# Substitutions in a nanobody against a bacterial UPF0033 domain

An arginine projected from a helix of the target, a bacterial UPF0033 domain-containing protein, with a leucine one turn before it and a tyrosine one turn after. The starting nanobody was modelled against this surface. All structures and effects on binding described here came from computation, not experiment.

Target sequence: METLDLRGLLCPLTWARTKYALSRLKPGADLLVLVDHRPAVPDIRRNAEETGNEVVSSRETDPGVWEMVLRKG

Starting nanobody: QVQLVESGGGLAQAGGSLRLSCAASGRSIDDFLNAWFRQPPGKEREFVAAGIESDDELYYADSVKGRFTISRDNAKNTVYLQMNSLKPEDTAVYYCAAYDLLVTSPSGEFEYWGQGTQVTVSS

Residues were numbered sequentially along each chain, without an antibody numbering scheme. Every substitution was in the binder, and each mutant was built on the running best and compared with it.

## CDR2 and the helical face

The first mutant changed glutamate 57 to aspartate in CDR2 and valine 103 to arginine in CDR3. Glu57 had formed a salt bridge with target Lys19, whereas Val103 had no lasting contact. In short, better binding was predicted, and both substitutions were carried forward. Asp57 kept the salt bridge and also packed against Lys19, while Arg103 found no stable partner. The shorter acid may have fitted the lysine more closely, although neither change was tested alone.

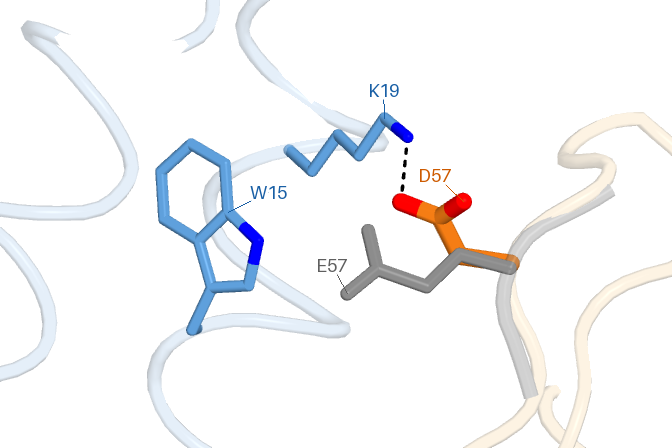
Glutamate 57 to aspartate near target Trp15 and Lys19, with the old side chain in gray, the new in orange and target residues in blue. These views use one predicted model apiece and draw its polar contacts as dashes; some don't hold up in repeat predictions, and the text doesn't count them.

In CDR3, leucine 101 to phenylalanine was combined with phenylalanine 110 to tryptophan. Leu101 had rested against target Arg17 and Tyr20, and Phe110 against target Leu13. The pair appeared to impair predicted binding severely and was dropped. The mutant could not be placed reliably on the target, so crowding by the larger rings remained a conjecture.

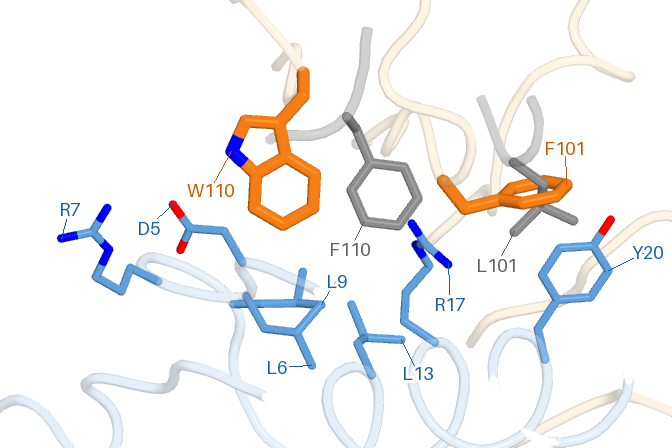
Leucine 101 to phenylalanine and phenylalanine 110 to tryptophan, with target Leu9, Leu13, Arg17 and Tyr20.

Leucine 33 to serine, in CDR1, accompanied proline 106 to threonine, in CDR3. Leu33 had packed against target Ala16, and Pro106 had grazed target Asp5. Following these substitutions, the complex was predicted to be far less stable, and neither was kept. No dependable binding geometry emerged. The loss of a hydrophobic contact or of proline's restraint on the loop could have contributed.

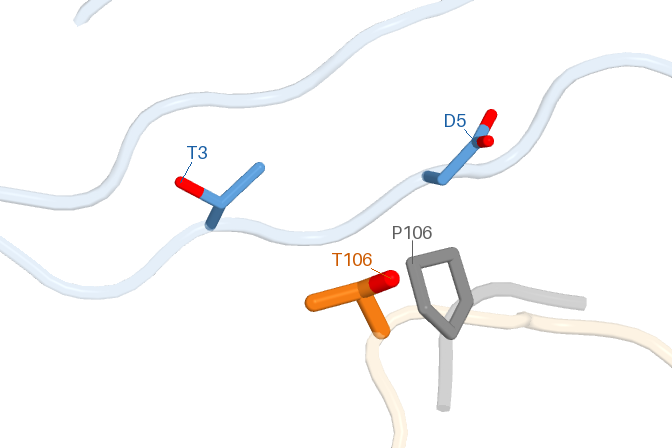
Proline 106 to threonine beside target Thr3 and Asp5.

## Around target Arg17 and Tyr20

Tyrosine 99 to phenylalanine removed the hydroxyl from a CDR3 ring that lay against target Arg17. Against the running best, this mutant lost on predicted affinity. Phe99 still packed on Arg17 and binder Leu33 joined it, but binder Leu101 lost its packing there and binder Tyr59 lost target Trp15. Since only the hydroxyl differed, a polar group seemed useful beside the arginine.

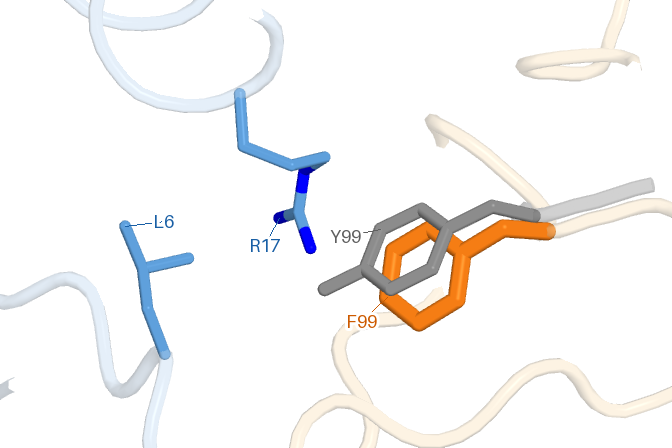
Tyrosine 99 to phenylalanine, with target Leu6 and Arg17.

Isoleucine 52 to valine, in CDR2, was paired with proline 106 to arginine. Ile52 had packed against target Tyr20, while Pro106 only just reached target Asp5. With these changes, predicted binding weakened, and the running best stood. Val52 still met Tyr20, Arg106 brushed target Asp5 and Arg7, and binder Leu101 gained a backbone hydrogen bond to target Arg17. These contacts did not explain the decline, though valine may have covered the tyrosine less fully.

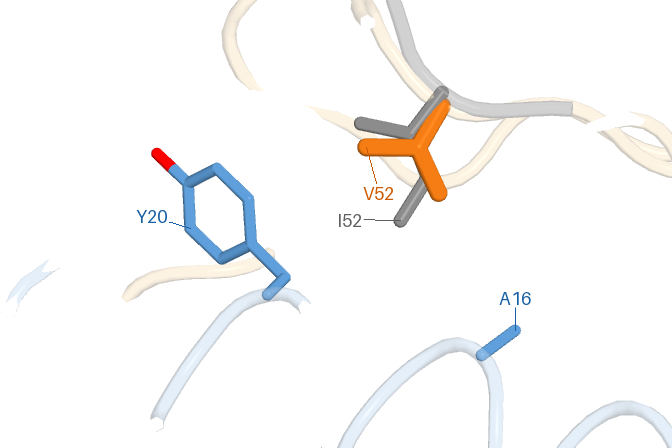
Isoleucine 52 to valine, with target Ala16 and Tyr20.

Tyrosine 99 to glutamine replaced the ring lying on target Arg17 with a flexible amide. What this produced was tighter predicted binding, and the mutant became the running best. Gln99 formed a hydrogen bond to Arg17, and binder Leu33 gained packing on the same residue. An amide oxygen readily accepts a hydrogen bond from a guanidinium group, which probably suited this site better than aromatic packing.

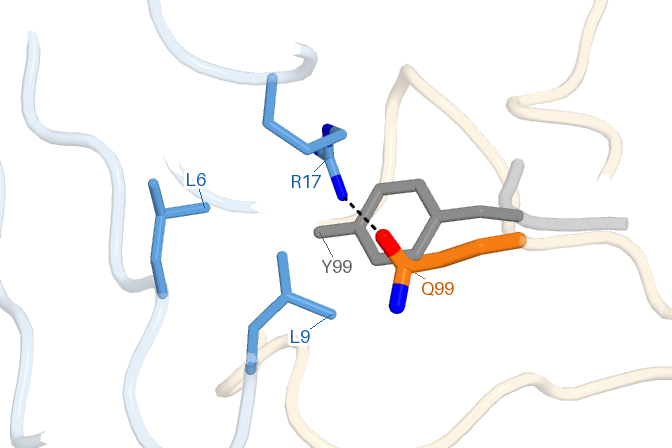
Tyrosine 99 to glutamine, with target Leu6, Leu9 and Arg17.

Glutamine 99 to leucine then exchanged the hydrogen-bonding partner of target Arg17 for a nonpolar side chain of similar size. The prediction, briefly put, was worse binding, so glutamine stayed. Leu99 made only glancing contact with target Leu9 and Arg17, and binder Leu33 no longer packed on the arginine. Like phenylalanine, leucine suggested that hydrophobic bulk alone served this position poorly.

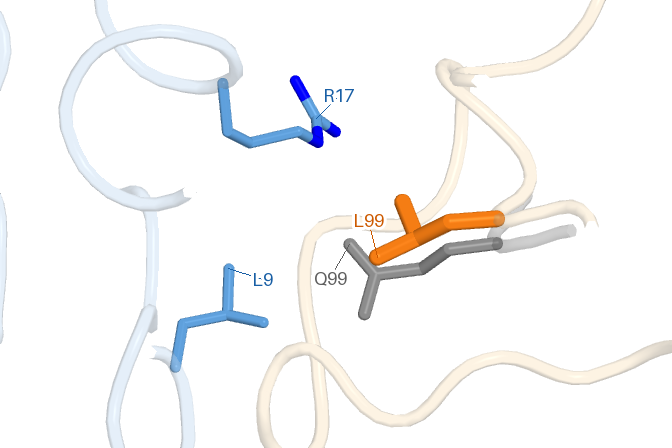
Glutamine 99 to leucine near target Leu9 and Arg17.

Leucine 33 to glycine was made together with tyrosine 59 to arginine, in CDR2. Leu33 had by now settled against target Leu13 and Arg17, and Tyr59 covered target Pro12, Trp15 and Ala16. In the model, the pair appeared to impair binding greatly, and it was discarded. No credible arrangement of the complex was found. Removing one side chain and placing a charge on a nonpolar patch were both plausible causes.

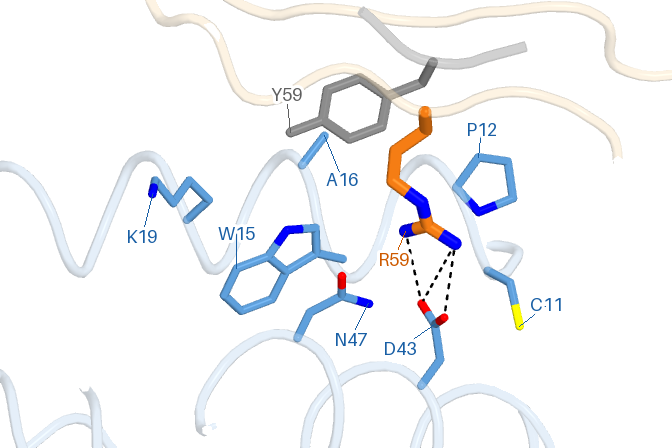
Tyrosine 59 to arginine, with target residues including Pro12, Trp15, Ala16 and Lys19.

## CDR3 and the target's N-terminal strand and loop

The next mutant carried isoleucine 52 to methionine and proline 106 to tryptophan. Ile52 had contacted target Ala16 and Tyr20, and Pro106 had rested on target Asp5. Following the substitutions, the modelled complex was less stable, and the running best was unchanged. Met52 kept the same partners, while Trp106 lay against target Leu4, Leu6 and Arg17 instead of Asp5. The wider contact brought no net benefit, perhaps because the indole disturbed the loop or methionine fitted less snugly.

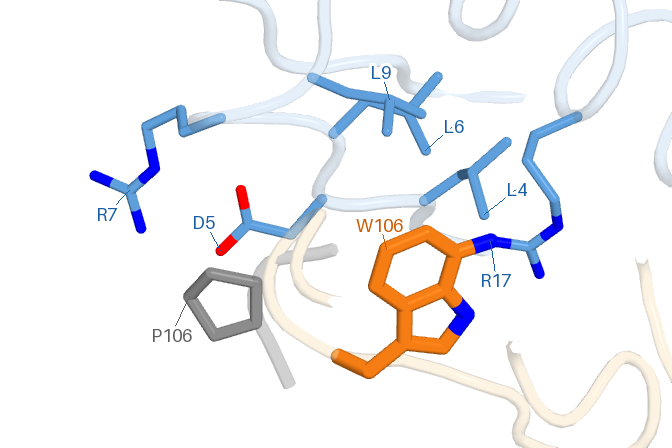
Proline 106 to tryptophan, with target Leu4, Asp5, Leu6 and Arg17.

Serine 54 to asparagine, in CDR2, was combined with glycine 108 to asparagine, in CDR3. Ser54 had no persistent contact, whereas Gly108 shared a main-chain hydrogen bond with target Arg7. The mutant lost to the running best on computed affinity. Asn54 remained unengaged. Asn108 hydrogen-bonded to target Arg17 and the backbone of target Asp5 and Arg7, and packed on target Leu6 and Leu9, while binder Leu101 lost its packing on Arg17. Burying an amide, or straining a backbone suited to glycine, may have cost more than the new bonds returned.

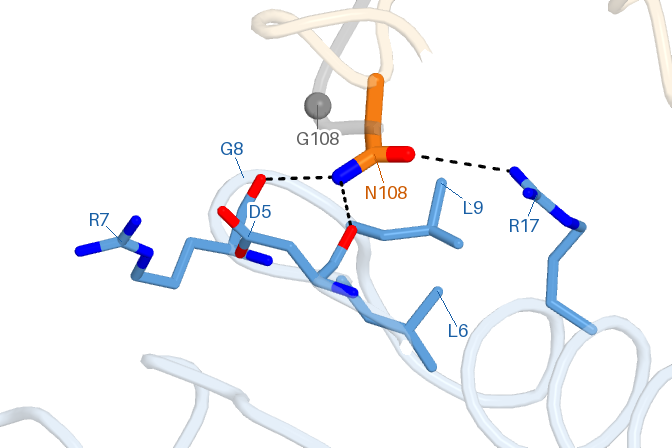
Glycine 108 to asparagine, with target Asp5 through Leu9 and Arg17.

Leucine 101 to aspartate came with glycine 108 to methionine. Leu101 had packed on target Arg17 and Tyr20, and Gly108 had bonded to the backbone of target Arg7. With this pair, predicted binding weakened sharply, and neither change was retained. The model gave no trustworthy placement. A charge in place of hydrophobic packing, or added bulk beside the target loop, might have been responsible.

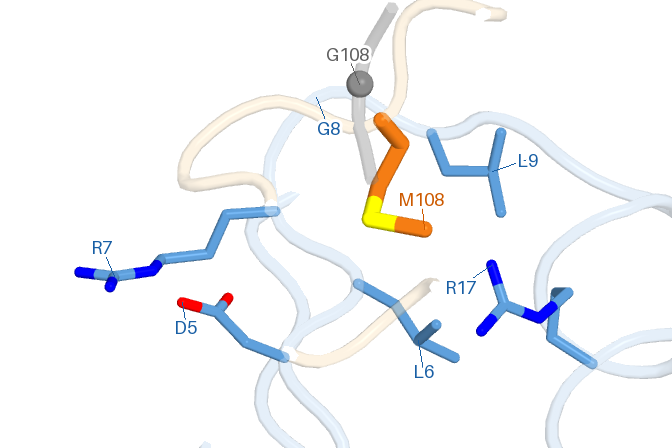
Glycine 108 to methionine, overlaid on the earlier design's pose, with target Asp5 through Leu9 and Arg17.

Leucine 101 to glutamine and proline 106 to glutamate altered the residue lying on target Arg17 and Tyr20 and the one lying on target Asp5. What they produced was much weaker predicted binding, and the mutant was set aside. Gln101 packed on Tyr20 and made a backbone hydrogen bond with it but left Arg17, while Glu106 merely skimmed Asp5 and Arg17. Binder Gln99 lost its hydrogen bond to Arg17, and binder Leu33 lost target Leu13. The damage thus seemed to spread along the helix, although its source could not be isolated.

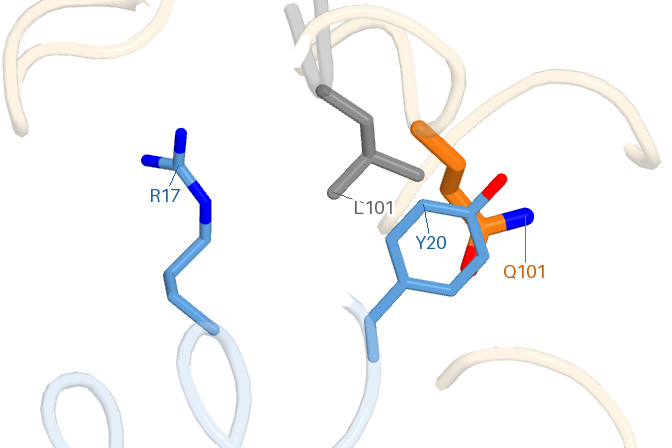
Leucine 101 to glutamine, with target Arg17 and Tyr20.

## The helix and strand at the edges of the site

Glutamate 53 to phenylalanine, in CDR2, was paired with proline 106 to arginine. Glu53 had no regular partner, and Pro106 had packed on target Asp5. In short, far better binding was predicted, and this mutant became the running best. Phe53 made no lasting contact and Arg106 only grazed Asp5, so their own contacts did not explain the gain. Elsewhere, binder Asp55 gained packing on target Tyr20 and a salt bridge with target Arg24, and binder Thr104 met target Leu4. Binder Leu101 gave up its packing on target Arg17, and binder Gly108 its bond to target Arg7. The loops appeared to have resettled. Arg106 had also occurred in the weaker Val52 mutant, so it did not ensure a gain.

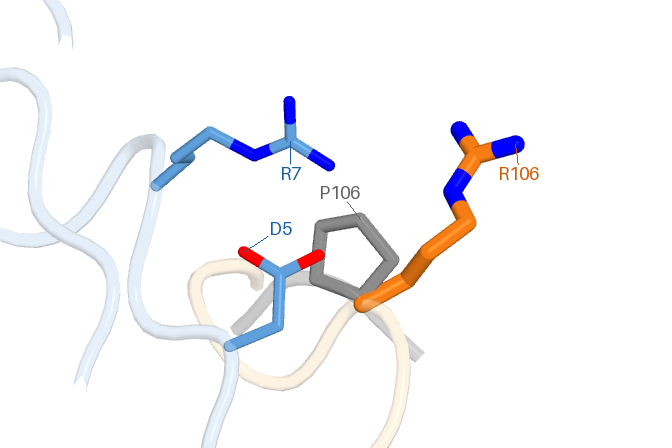
Proline 106 to arginine beside target Asp5 and Arg7.

Leucine 33 to phenylalanine accompanied aspartate 55 to glutamate. Leu33 had packed on target Leu13 and Arg17, while Asp55 lay against target Tyr20 and paired with target Arg24. The substitutions appeared to impair predicted binding and were not kept. Phe33 added target Ala16 to its contacts, and Glu55 kept Tyr20 but lost the salt bridge. Binder Leu102 reached Arg24, and binder Ser107 lost a backbone hydrogen bond to Arg17. Either larger side chain could have shifted the fit.

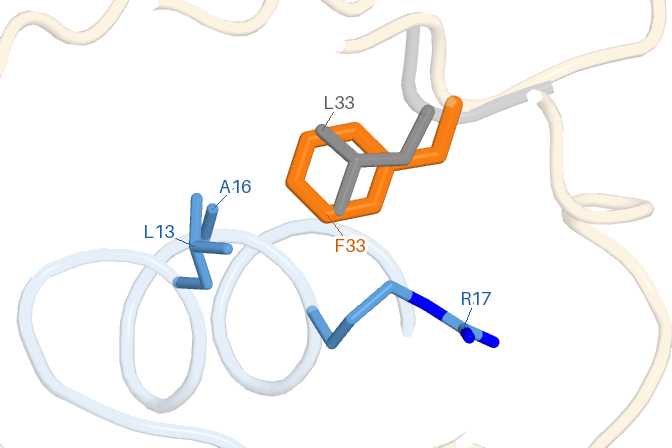
Leucine 33 to phenylalanine, with target Leu13, Ala16 and Arg17.

Aspartate 100 to arginine and threonine 104 to arginine both lay in CDR3. Asp100 had scarcely reached target Arg17, while Thr104 packed on target Leu4 and shared a main-chain hydrogen bond with target Asp5. Following these changes, the complex was computed to be less stable, and the running best stood. Arg100 stayed marginal, and Arg104 had no stable contact. Binder Arg106 gained packing and a salt bridge with Asp5, but binder Arg103 and Ser107 lost their backbone hydrogen bonds to Arg17. The new ion pair apparently could not offset a loosened loop.

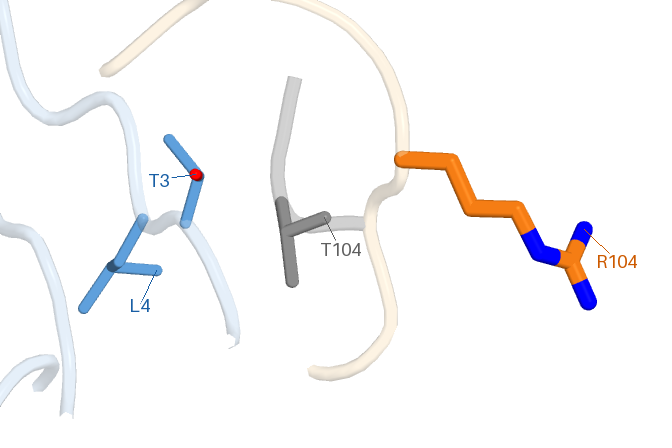
Threonine 104 to arginine beside target Thr3 and Leu4.

Aspartate 55 to glutamate recurred, now with arginine 106 to glutamine. Asp55 had engaged target Tyr20 and Arg24, and Arg106 had lightly touched target Asp5. Against the running best, the mutant roughly tied on predicted affinity and was not adopted. Glu55 kept only Tyr20, Gln106 still grazed Asp5, and binder Ser107 again lost its bond to target Arg17. Unless the changes offset each other, neither the Arg24 salt bridge nor the charge at position 106 was essential. This pointed to Phe33 as the likelier liability in the earlier Glu55 mutant.

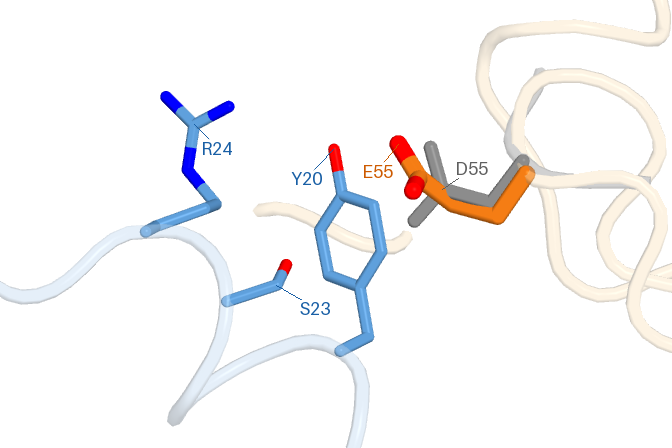
Aspartate 55 to glutamate, with target Tyr20, Ser23 and Arg24.

Aspartate 57 to asparagine was combined with glutamine 99 to aspartate. Asp57 had formed a salt bridge with target Lys19 and Gln99 a hydrogen bond with target Arg17, each also packing on its partner. With this exchange, binding was expected to weaken, and both original residues were retained. Asn57 still packed on Lys19, with a hydrogen bond replacing the ion pair, while Asp99 formed a salt bridge with Arg17 without packing on it. Binder Asp100 gained a backbone hydrogen bond to Arg17 and binder Leu102 met target Arg24, but binder Leu33 lost target Leu13 and binder Asp55 lost target Tyr20 and Arg24. Relocating the charge may have disturbed the wider fit.

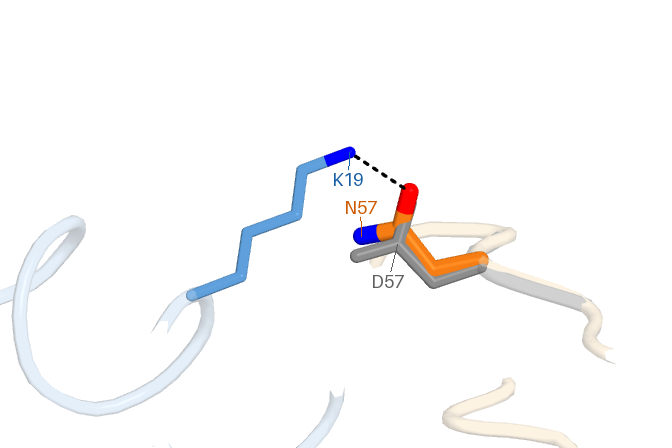
Aspartate 57 to asparagine beside target Lys19.

## The whole interface

The best design overall was the mutant that introduced Phe53 and Arg106, having inherited Asp57, Gln99 and Arg103. Its predicted binding was far better than that of the starting nanobody, and its interface was modelled with confidence.

Final nanobody: QVQLVESGGGLAQAGGSLRLSCAASGRSIDDFLNAWFRQPPGKEREFVAAGIFSDDDLYYADSVKGRFTISRDNAKNTVYLQMNSLKPEDTAVYYCAAQDLLRTSRSGEFEYWGQGTQVTVSS

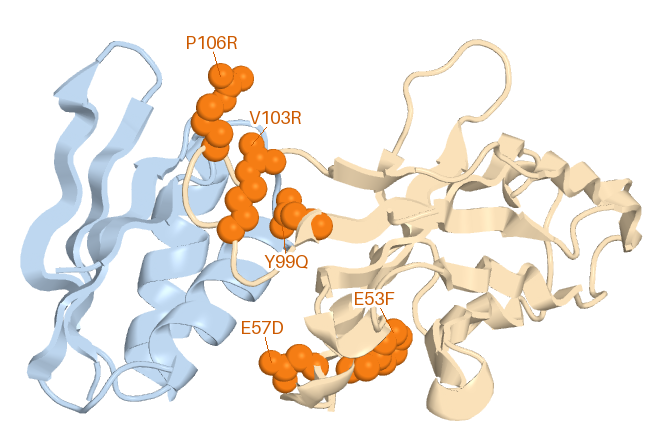
The final complex, with the target in pale blue, the binder in pale orange and side chains that differ from the start as orange spheres.

The predictions favored a binder that surrounded target Arg17 with hydrogen-bond partners: glutamine at position 99 and the CDR3 backbone at positions 101, 103 and 107. Hydrophobic packing flanked this centre, with binder Leu33, Phe47 and Phe110 on target Leu13, binder Tyr59 on target Pro12 and Ala16, and binder Ile52 and Leu101 on target Tyr20. At the edges, the favored design placed a short acid at position 57 opposite target Lys19, and used Thr104 and Ser107 to pair with the backbone of target Asp5. Binder Phe53 and Arg106 were favored as a pair despite little direct contact, and position 55 seemed to tolerate either acid.

The predictions disfavored nonpolar residues at binder position 99. On the less direct evidence of double mutants, they also argued against replacing Leu33, Ile52 or Leu101, placing arginine at position 59 or 104, and enlarging Gly108 or Phe110. Added contacts and new salt bridges did not by themselves ensure better predicted binding.